The target is a bacterial putative zinc ribbon domain-containing protein.

Target sequence: MSKFCHSCGIPLDGQIAKEAVEDFCNYCVNEKNELKPRSEIQMGVAEWLKTINPSNTDGDFIKRADYYLKSMPAWAEE

Starting minibinder sequence: SKELEKILKELRKEAKEAIKFYRKNLSDKYKEYIDEIEAVFKRIIRKIENAKSEKEAEVWIPVFKDVLLISFFIVLLLIKLQNQ

Computed backbone of the complex, before any changes:
């Protein structure tokens, strides 16, 4: 059963992303398999959001990435 | 407010339709992924429902749309991959 990365929501299916550690993808961990700093993950998500929605140049993709991460299990406060 | 309740009704409908589409078009291999995306939709809707101000609620609406767009793109890619 494929689940998603609890940090960024990417499928852990072995093709789109690999499960580098339990519940986290290879993009959200460093070469030591430790979860990257939240700010680094946030920058990566911001670039992803910018790519999908490039016409919104007035958007604050850093802020949108912050809230996107807050919707994910690893970063949800409640 | 009545405007916020109308938005919530629309968001609930969009999430339900997206999840129905994902379950219909993806194999059971992806059931857990779809369940996790559904939980994210529900979390965002709950944040809007429980918002202490209209300004707070308005911050989460774009986030819902981002998750919807990202999940739809990912699901289309997964459909292509499962048919190879």
């Amino acid at each position: 059963m494929s689940k998603f990365c609890h940090s960024c929501g990417i499928p852990l299916d072995g093709q789109i992303a690999k499960e580098a550690v339990e519940d986290f993808c290879n993009y959200c961990v460093n070469e030591k398999n430790e979860l990257k700093p939240r700010s680094e993950i946030q920058m990566g998500v911001a670039e992803w959001l910018k790519t999908i929605n490039p016409s919104n140049t007035d958007g604050d993709f850093i802020k949108r990435a912050d809230y996107y991460l807050k919707s994910m299990p690893a970063w949800a406060e409640e | 407010s009545k405007e916020l309740e109308k938005i919530l009704k629309e968001l609930r409908k969009e999430a339900k339709e997206a999840i129905k589409f994902y379950r219909k078009n993806l194999s059971d291999k992806y059931k857990e992924y779809i369940d996790e995306i559904e939980a994210v939709f529900k979390r965002i809707i709950r944040k809007i429902e429980n918002a202490k101000s209209e300004k707070e609620a308005e911050v989460w609406i774009p986030v819902f749309k981002d998750v919807l767009l990202i999940s739809f793109f990912i699901v289309l890619l997964l459909i292509k991959l499962q048919n190879q």

All structures and effects on binding described here come from computation, not from experiment.

By the model's reckoning, the Y30N/W60Y/D66W mutant is a far weaker binder than the starting design. Before mutation, the binder's Tyr30 rests on target Ser2, its Trp60 lies against target Tyr67 and Lys70, and its Asp66 touches target Leu49 while forming a salt bridge with Arg64. Tryptophan cannot make that charge pair, but the mutant has no reliably predicted pose, and no single mutation can be blamed.

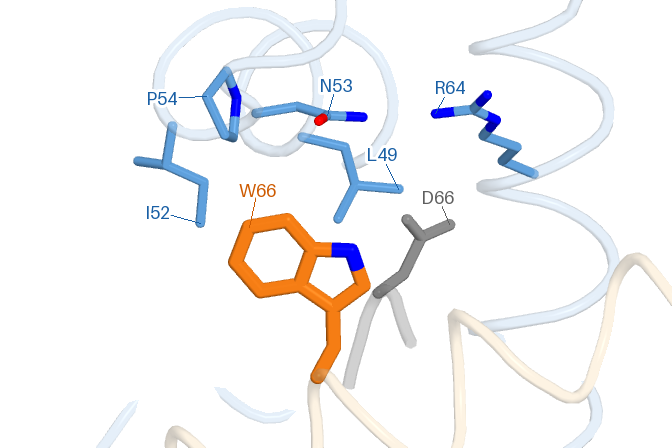
Binder mutation D66W, with the old side chain gray, the new one orange, and target residues including Leu49 and Arg64 blue. In every panel, a dashed line is a polar contact in that particular model; the text counts only contacts that most of the models share.

The computed result for I37R is weaker binding to the target. Ile37, in the binder's second helix, sits against target Phe4, whereas arginine only grazes target Gly9 and Met72. The binder's contacts with target Ser2 also disappear. A long, charged side chain is probably a poor substitute for a hydrophobic one beside this aromatic ring.

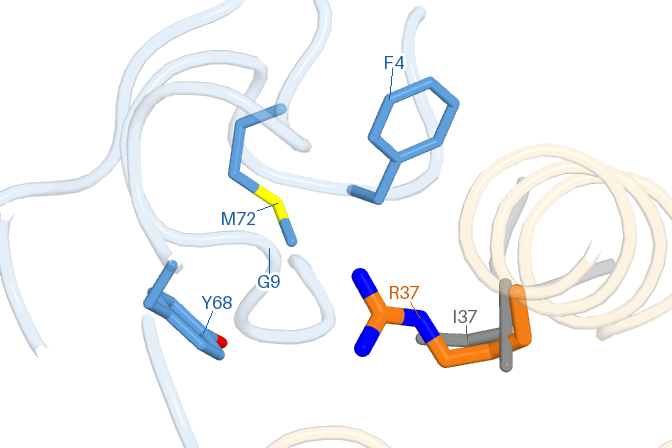
Binder mutation I37R with target Phe4, Gly9 and Met72.

With E32W, predicted binding stays about where it was. The binder's Glu32 touches target Met1 and Lys3, while tryptophan spreads over Ser2, Lys3, Pro11 and Asp13. Backbone hydrogen bonds to target Ser2 are lost, so gains and losses may cancel. The starting design is kept.

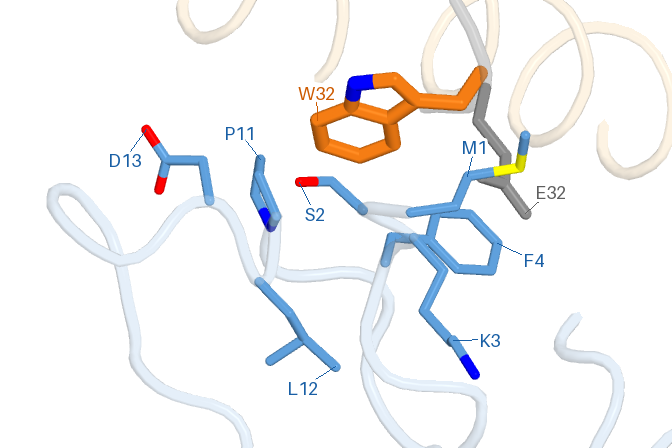
Binder mutation E32W with target Met1, Ser2, Lys3, Pro11 and Asp13.

Introducing E36D/V59L/D66W into the binder sharply lowers its predicted affinity. Aspartate shortens the binder's Glu36, which hydrogen-bonds to target His6 and the backbone of Phe4. Leucine enlarges its Val59 beside target Tyr67, and tryptophan again removes the charge facing target Arg64. The model cannot place this mutant with confidence, so its new contacts are unknown.

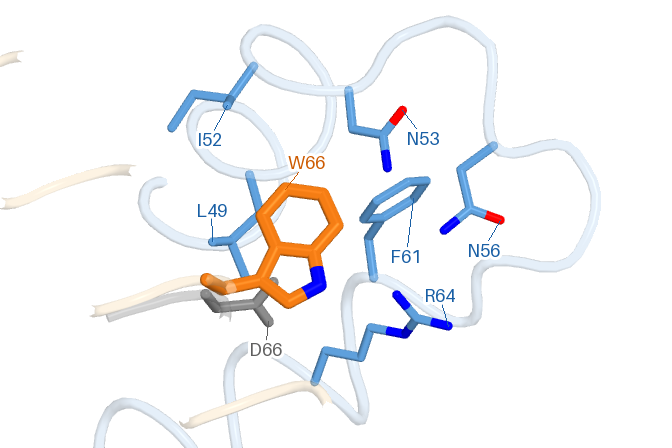
Binder mutation D66W with target Leu49, Phe61 and Arg64.

What E32D does to modelled binding is leave it much as it is. The shorter aspartate keeps the negative charge and still reaches target Met1 and Lys3, suggesting that the length of the acid matters little here.

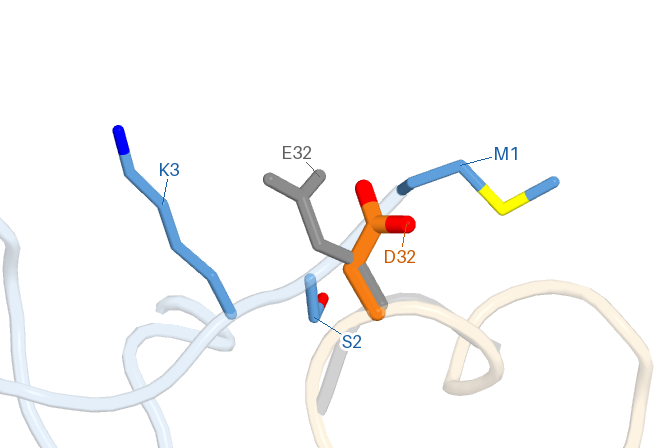
Binder mutation E32D with target Met1, Ser2 and Lys3.

If the binder is given K31R/D66L/F73L, it is expected to bind far worse. In the starting design, Lys31 touches target Met1, Asp66 pairs with target Arg64, and Phe73 has no consistent partner. The mutant yields no dependable pose. Every mutant so far that removes the charge at binder position 66 has fared this way, which points to the salt bridge, although other mutations are always present.

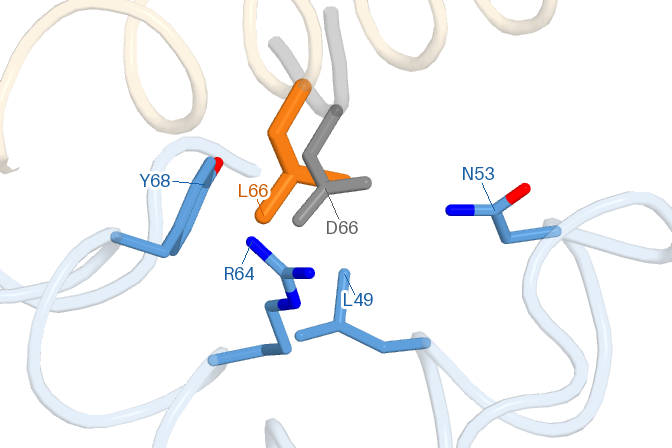
Binder mutation D66L with target Leu49, Arg64 and Tyr68.

The model rates the Y30L mutant about as good a binder as the starting design. Tyr30, in a binder loop, leans on target Ser2, which leucine scarcely reaches. The aromatic ring therefore seems to contribute little, and the mutation is not carried forward.

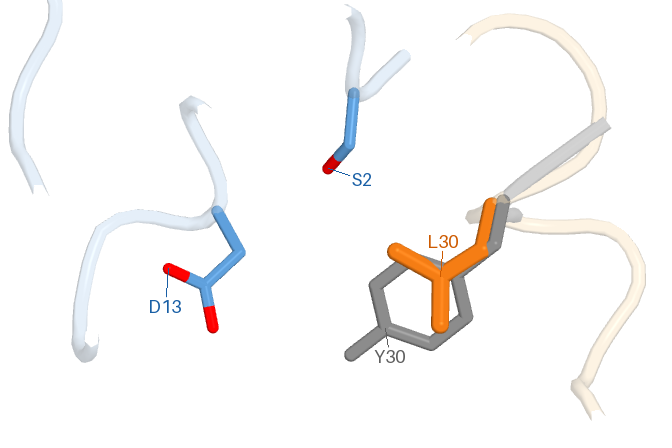
Binder mutation Y30L with target Ser2 and Asp13.

For E36P, the computation gives weaker binding. Proline still touches target Phe4 but gives up glutamate's contact with Lys3 and its hydrogen bonds to His6 and the Phe4 backbone. Contacts with target Ser2 go too. Proline also lacks the backbone NH that a helix uses for hydrogen bonding, so it may distort the binder's second helix.

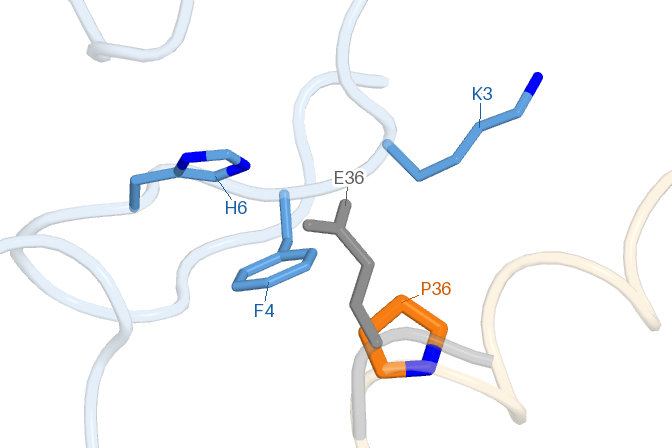
Binder mutation E36P with target Lys3, Phe4 and His6.

With E36H, predicted binding goes up. Histidine also gives up glutamate's hydrogen bonds, but it keeps target Phe4 and reaches Gly9 and Met72. In the binder's third helix, Val59 gains target Lys63, and Val63 gains target Arg64 and Tyr68, although binder Tyr33 loses its hold on target Ser2, Lys3 and Phe4. A compact ring plausibly suits this largely nonpolar patch better than a carboxylate does. This mutant becomes the best design so far.

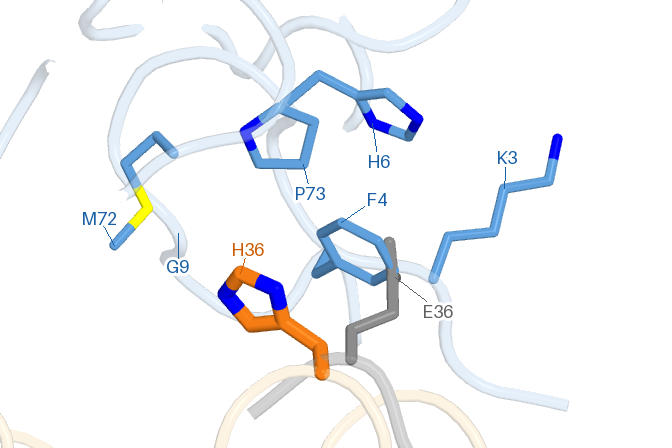
Binder mutation E36H with target Phe4, His6, Gly9 and Met72.

Adding E32R/Y33H/L78V to that design greatly lowers its computed affinity. Binder residue 32 moves from target Phe4 to Met1, and His33 keeps tyrosine's contact with target Pro11. The binder's Leu78 lies against target Asp13 and Ile16, but the shorter valine only brushes Ile16. The contacts just gained by binder Val59 and Val63 vanish as well. Looser packing may explain the drop, though each mutation's share is unknown.

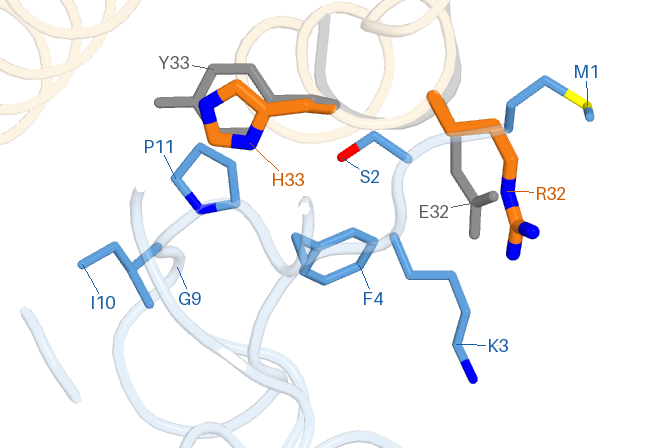
Binder mutations Y33H/E32R with target Met1, Phe4 and Pro11.

What E32L does to predicted binding is strengthen it. In the His36 design, Glu32 lies against target Phe4. Leucine settles on target Met1 instead, and the neighbouring binder Lys31 regains Met1 too. Leucine's aliphatic side chain may be a good match for methionine, although the tryptophan tried earlier, before His36 was present, suggests that hydrophobicity alone is not enough. The best design so far now carries E32L/E36H.

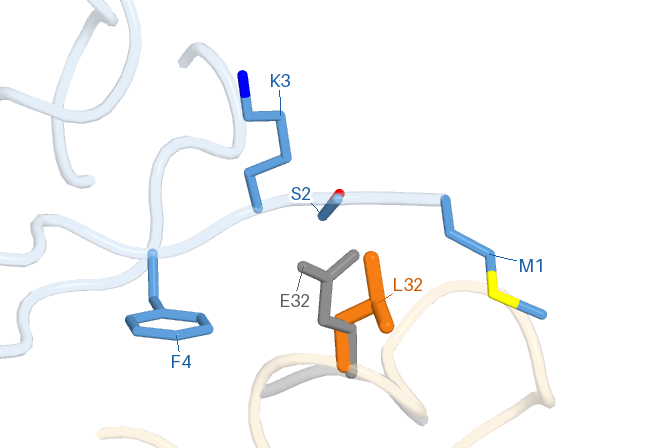
Binder mutation E32L with target Met1 and Phe4.

Given V67Y, the binder is expected to hold the target far less well. Its Val67 sits against target Tyr68, and the new tyrosine reaches Met72 in addition. However, binder His36 loses target Gly9, binder Val63 loses Tyr68, and binder Lys31 loses Met1. The large ring probably crowds a spot that valine already fills, shifting the surrounding interface.

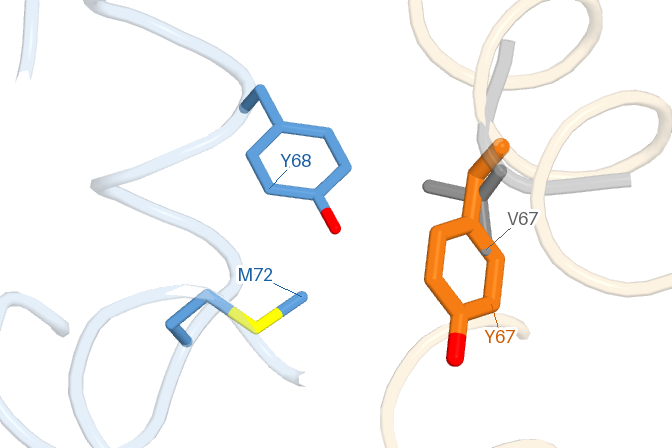
Binder mutation V67Y with target Tyr68 and Met72.

By the model's estimate, the V59F mutant binds about as well as the best design so far. Phenylalanine meets the same target residues as valine, Lys63 and Tyr67, while binder Val63 loses target Arg64. There appears to be room for a ring here but no reward for it, so valine stays.

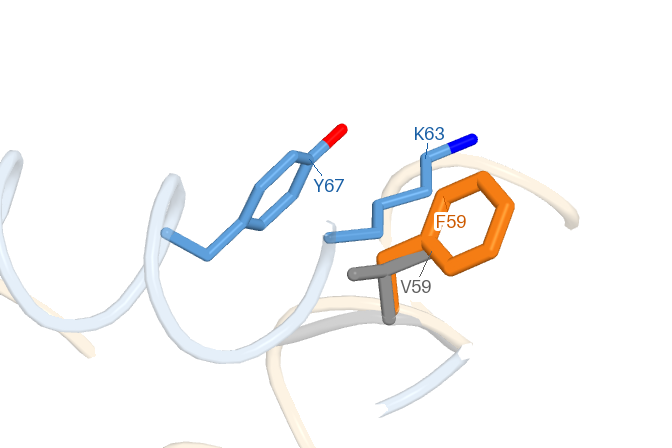
Binder mutation V59F with target Lys63 and Tyr67.

The computed result for Y30L/V40F/R43K is far weaker binding. Binder residue 30 loses target Ser2. Where binder Val40 touches only target Met72, phenylalanine also meets Tyr68 and Ser71. Lysine keeps binder Arg43's hydrogen bond to the backbone of target Ser71 but loses Ala76, and binder Ile44 comes away from Ser71. Since Y30L alone made little difference in the starting design, crowding at position 40 or the loss of arginine at 43 is the likelier cause.

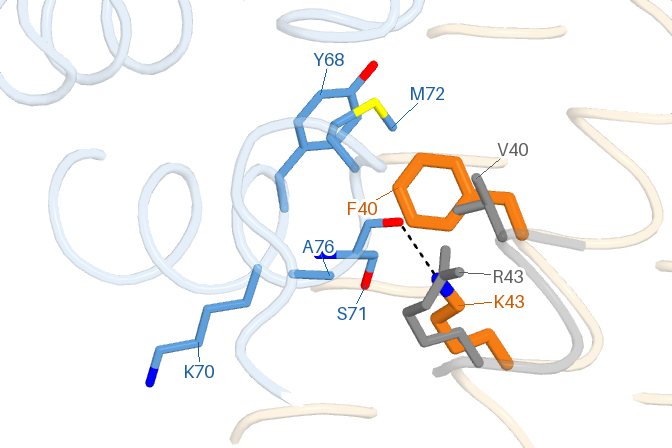
Binder mutations R43K/V40F with target Tyr68, Ser71, Met72 and Ala76.

With H36R, predicted binding goes down steeply. In the best design so far, His36 nestles among target Phe4, Gly9, Met72 and Pro73, whereas arginine retains only Phe4. Like glutamate and proline, it fails to link the target's Phe4 loop to its Met72 loop, which suggests that this bridging is histidine's advantage.

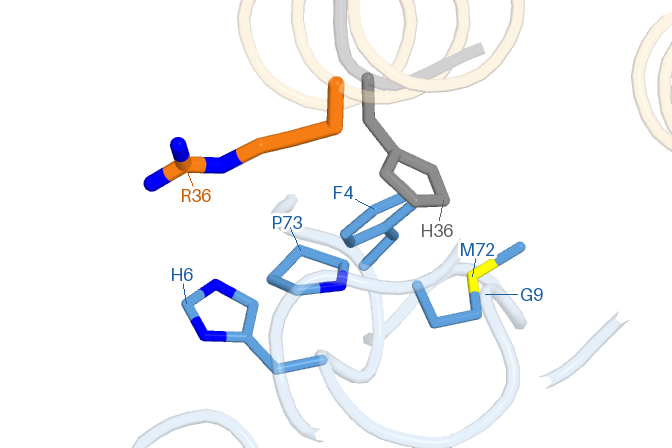
Binder mutation H36R with target Phe4, Gly9, Met72 and Pro73.

Introducing K55E/F73L/L81I raises the binder's predicted affinity. All three mutations lie in its third helix. Leu81 touches target Gln15, and isoleucine there adds the hydrophobic Ile16. Binder Leu73 brushes target Ile52 where phenylalanine had no lasting contact, and binder residue 55 has no steady partner before or after. These small changes do not clearly explain the gain or single out one mutation. All three join the best design so far.

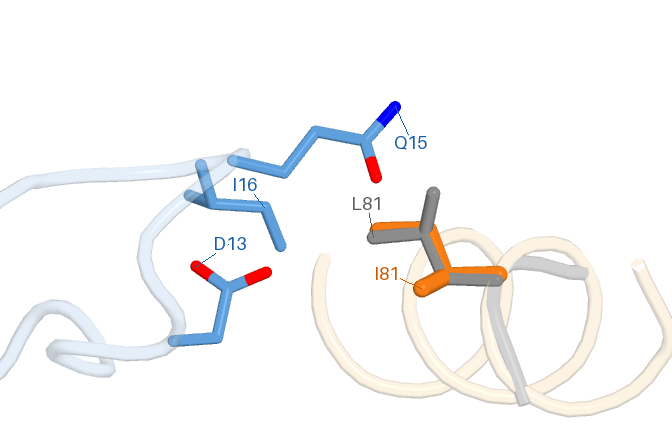
Binder mutation L81I with target Asp13, Gln15 and Ile16.

What P62D/D66E/I70W does to modelled binding is weaken it. Binder residue 62 only skims target Arg64 as either proline or aspartate, and Glu66 preserves the salt bridge to that arginine. The binder's Ile70 fits against target Trp48, Ile52 and Tyr68, but tryptophan loses Tyr68. Contacts with target Pro73 and Ala76 also drop away. The larger side chains may disturb the fit even with the charge pair intact, and the mutations are not kept.

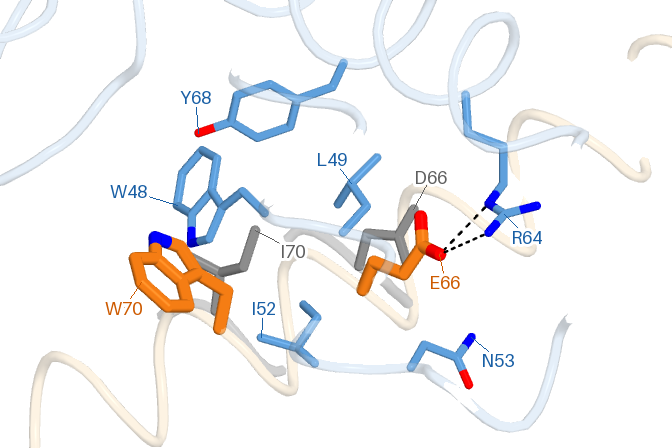
Binder mutations D66E/I70W with target Trp48, Ile52, Arg64 and Tyr68.

The best design overall carries E32L/E36H/K55E/F73L/L81I. It is predicted to bind far better than the starting design, and its interface is modelled with confidence.

Final sequence: SKELEKILKELRKEAKEAIKFYRKNLSDKYKLYIDHIEAVFKRIIRKIENAKSEEEAEVWIPVFKDVLLISFLIVLLLIKIQNQ

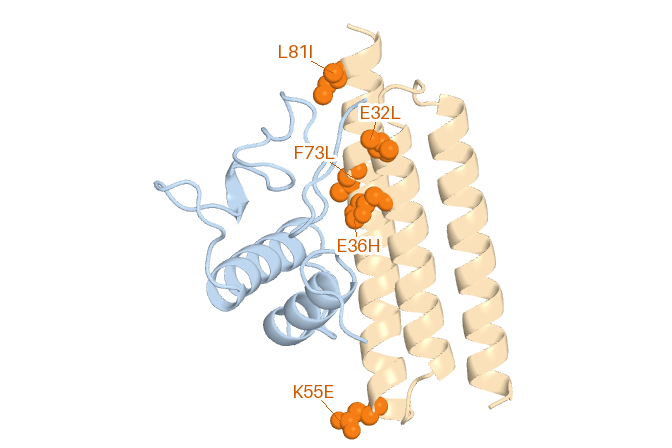
The final complex, with the target pale blue, the binder pale orange, and side chains that differ from the start as orange spheres.

The predictions favor a binder that lays two helices closely against this target. On the binder's second helix, they prefer histidine at 36 to span target Phe4, Gly9, Met72 and Pro73, and leucine at 32 against target Met1. Isoleucine fares better than arginine at 37. The best design also keeps a small valine at 40 beside target Met72 and an arginine at 43 that reaches target Ser71 and Ala76, though neither is tested alone.

On the binder's third helix, the predictions favor a small hydrophobic residue at 67 against target Tyr68. Evidence from combined mutations also supports aspartate at 66 opposite target Arg64, isoleucine at 70 among target Trp48, Ile52 and Tyr68, and leucine at 78 and isoleucine at 81 along target Ile16. Binder positions 30 and 59 appear more tolerant. The changes to avoid are arginine at 36 or 37, proline at 36 and tyrosine at 67, and, less certainly, bulky rings at 40 or 70 and loss of the negative charge at 66.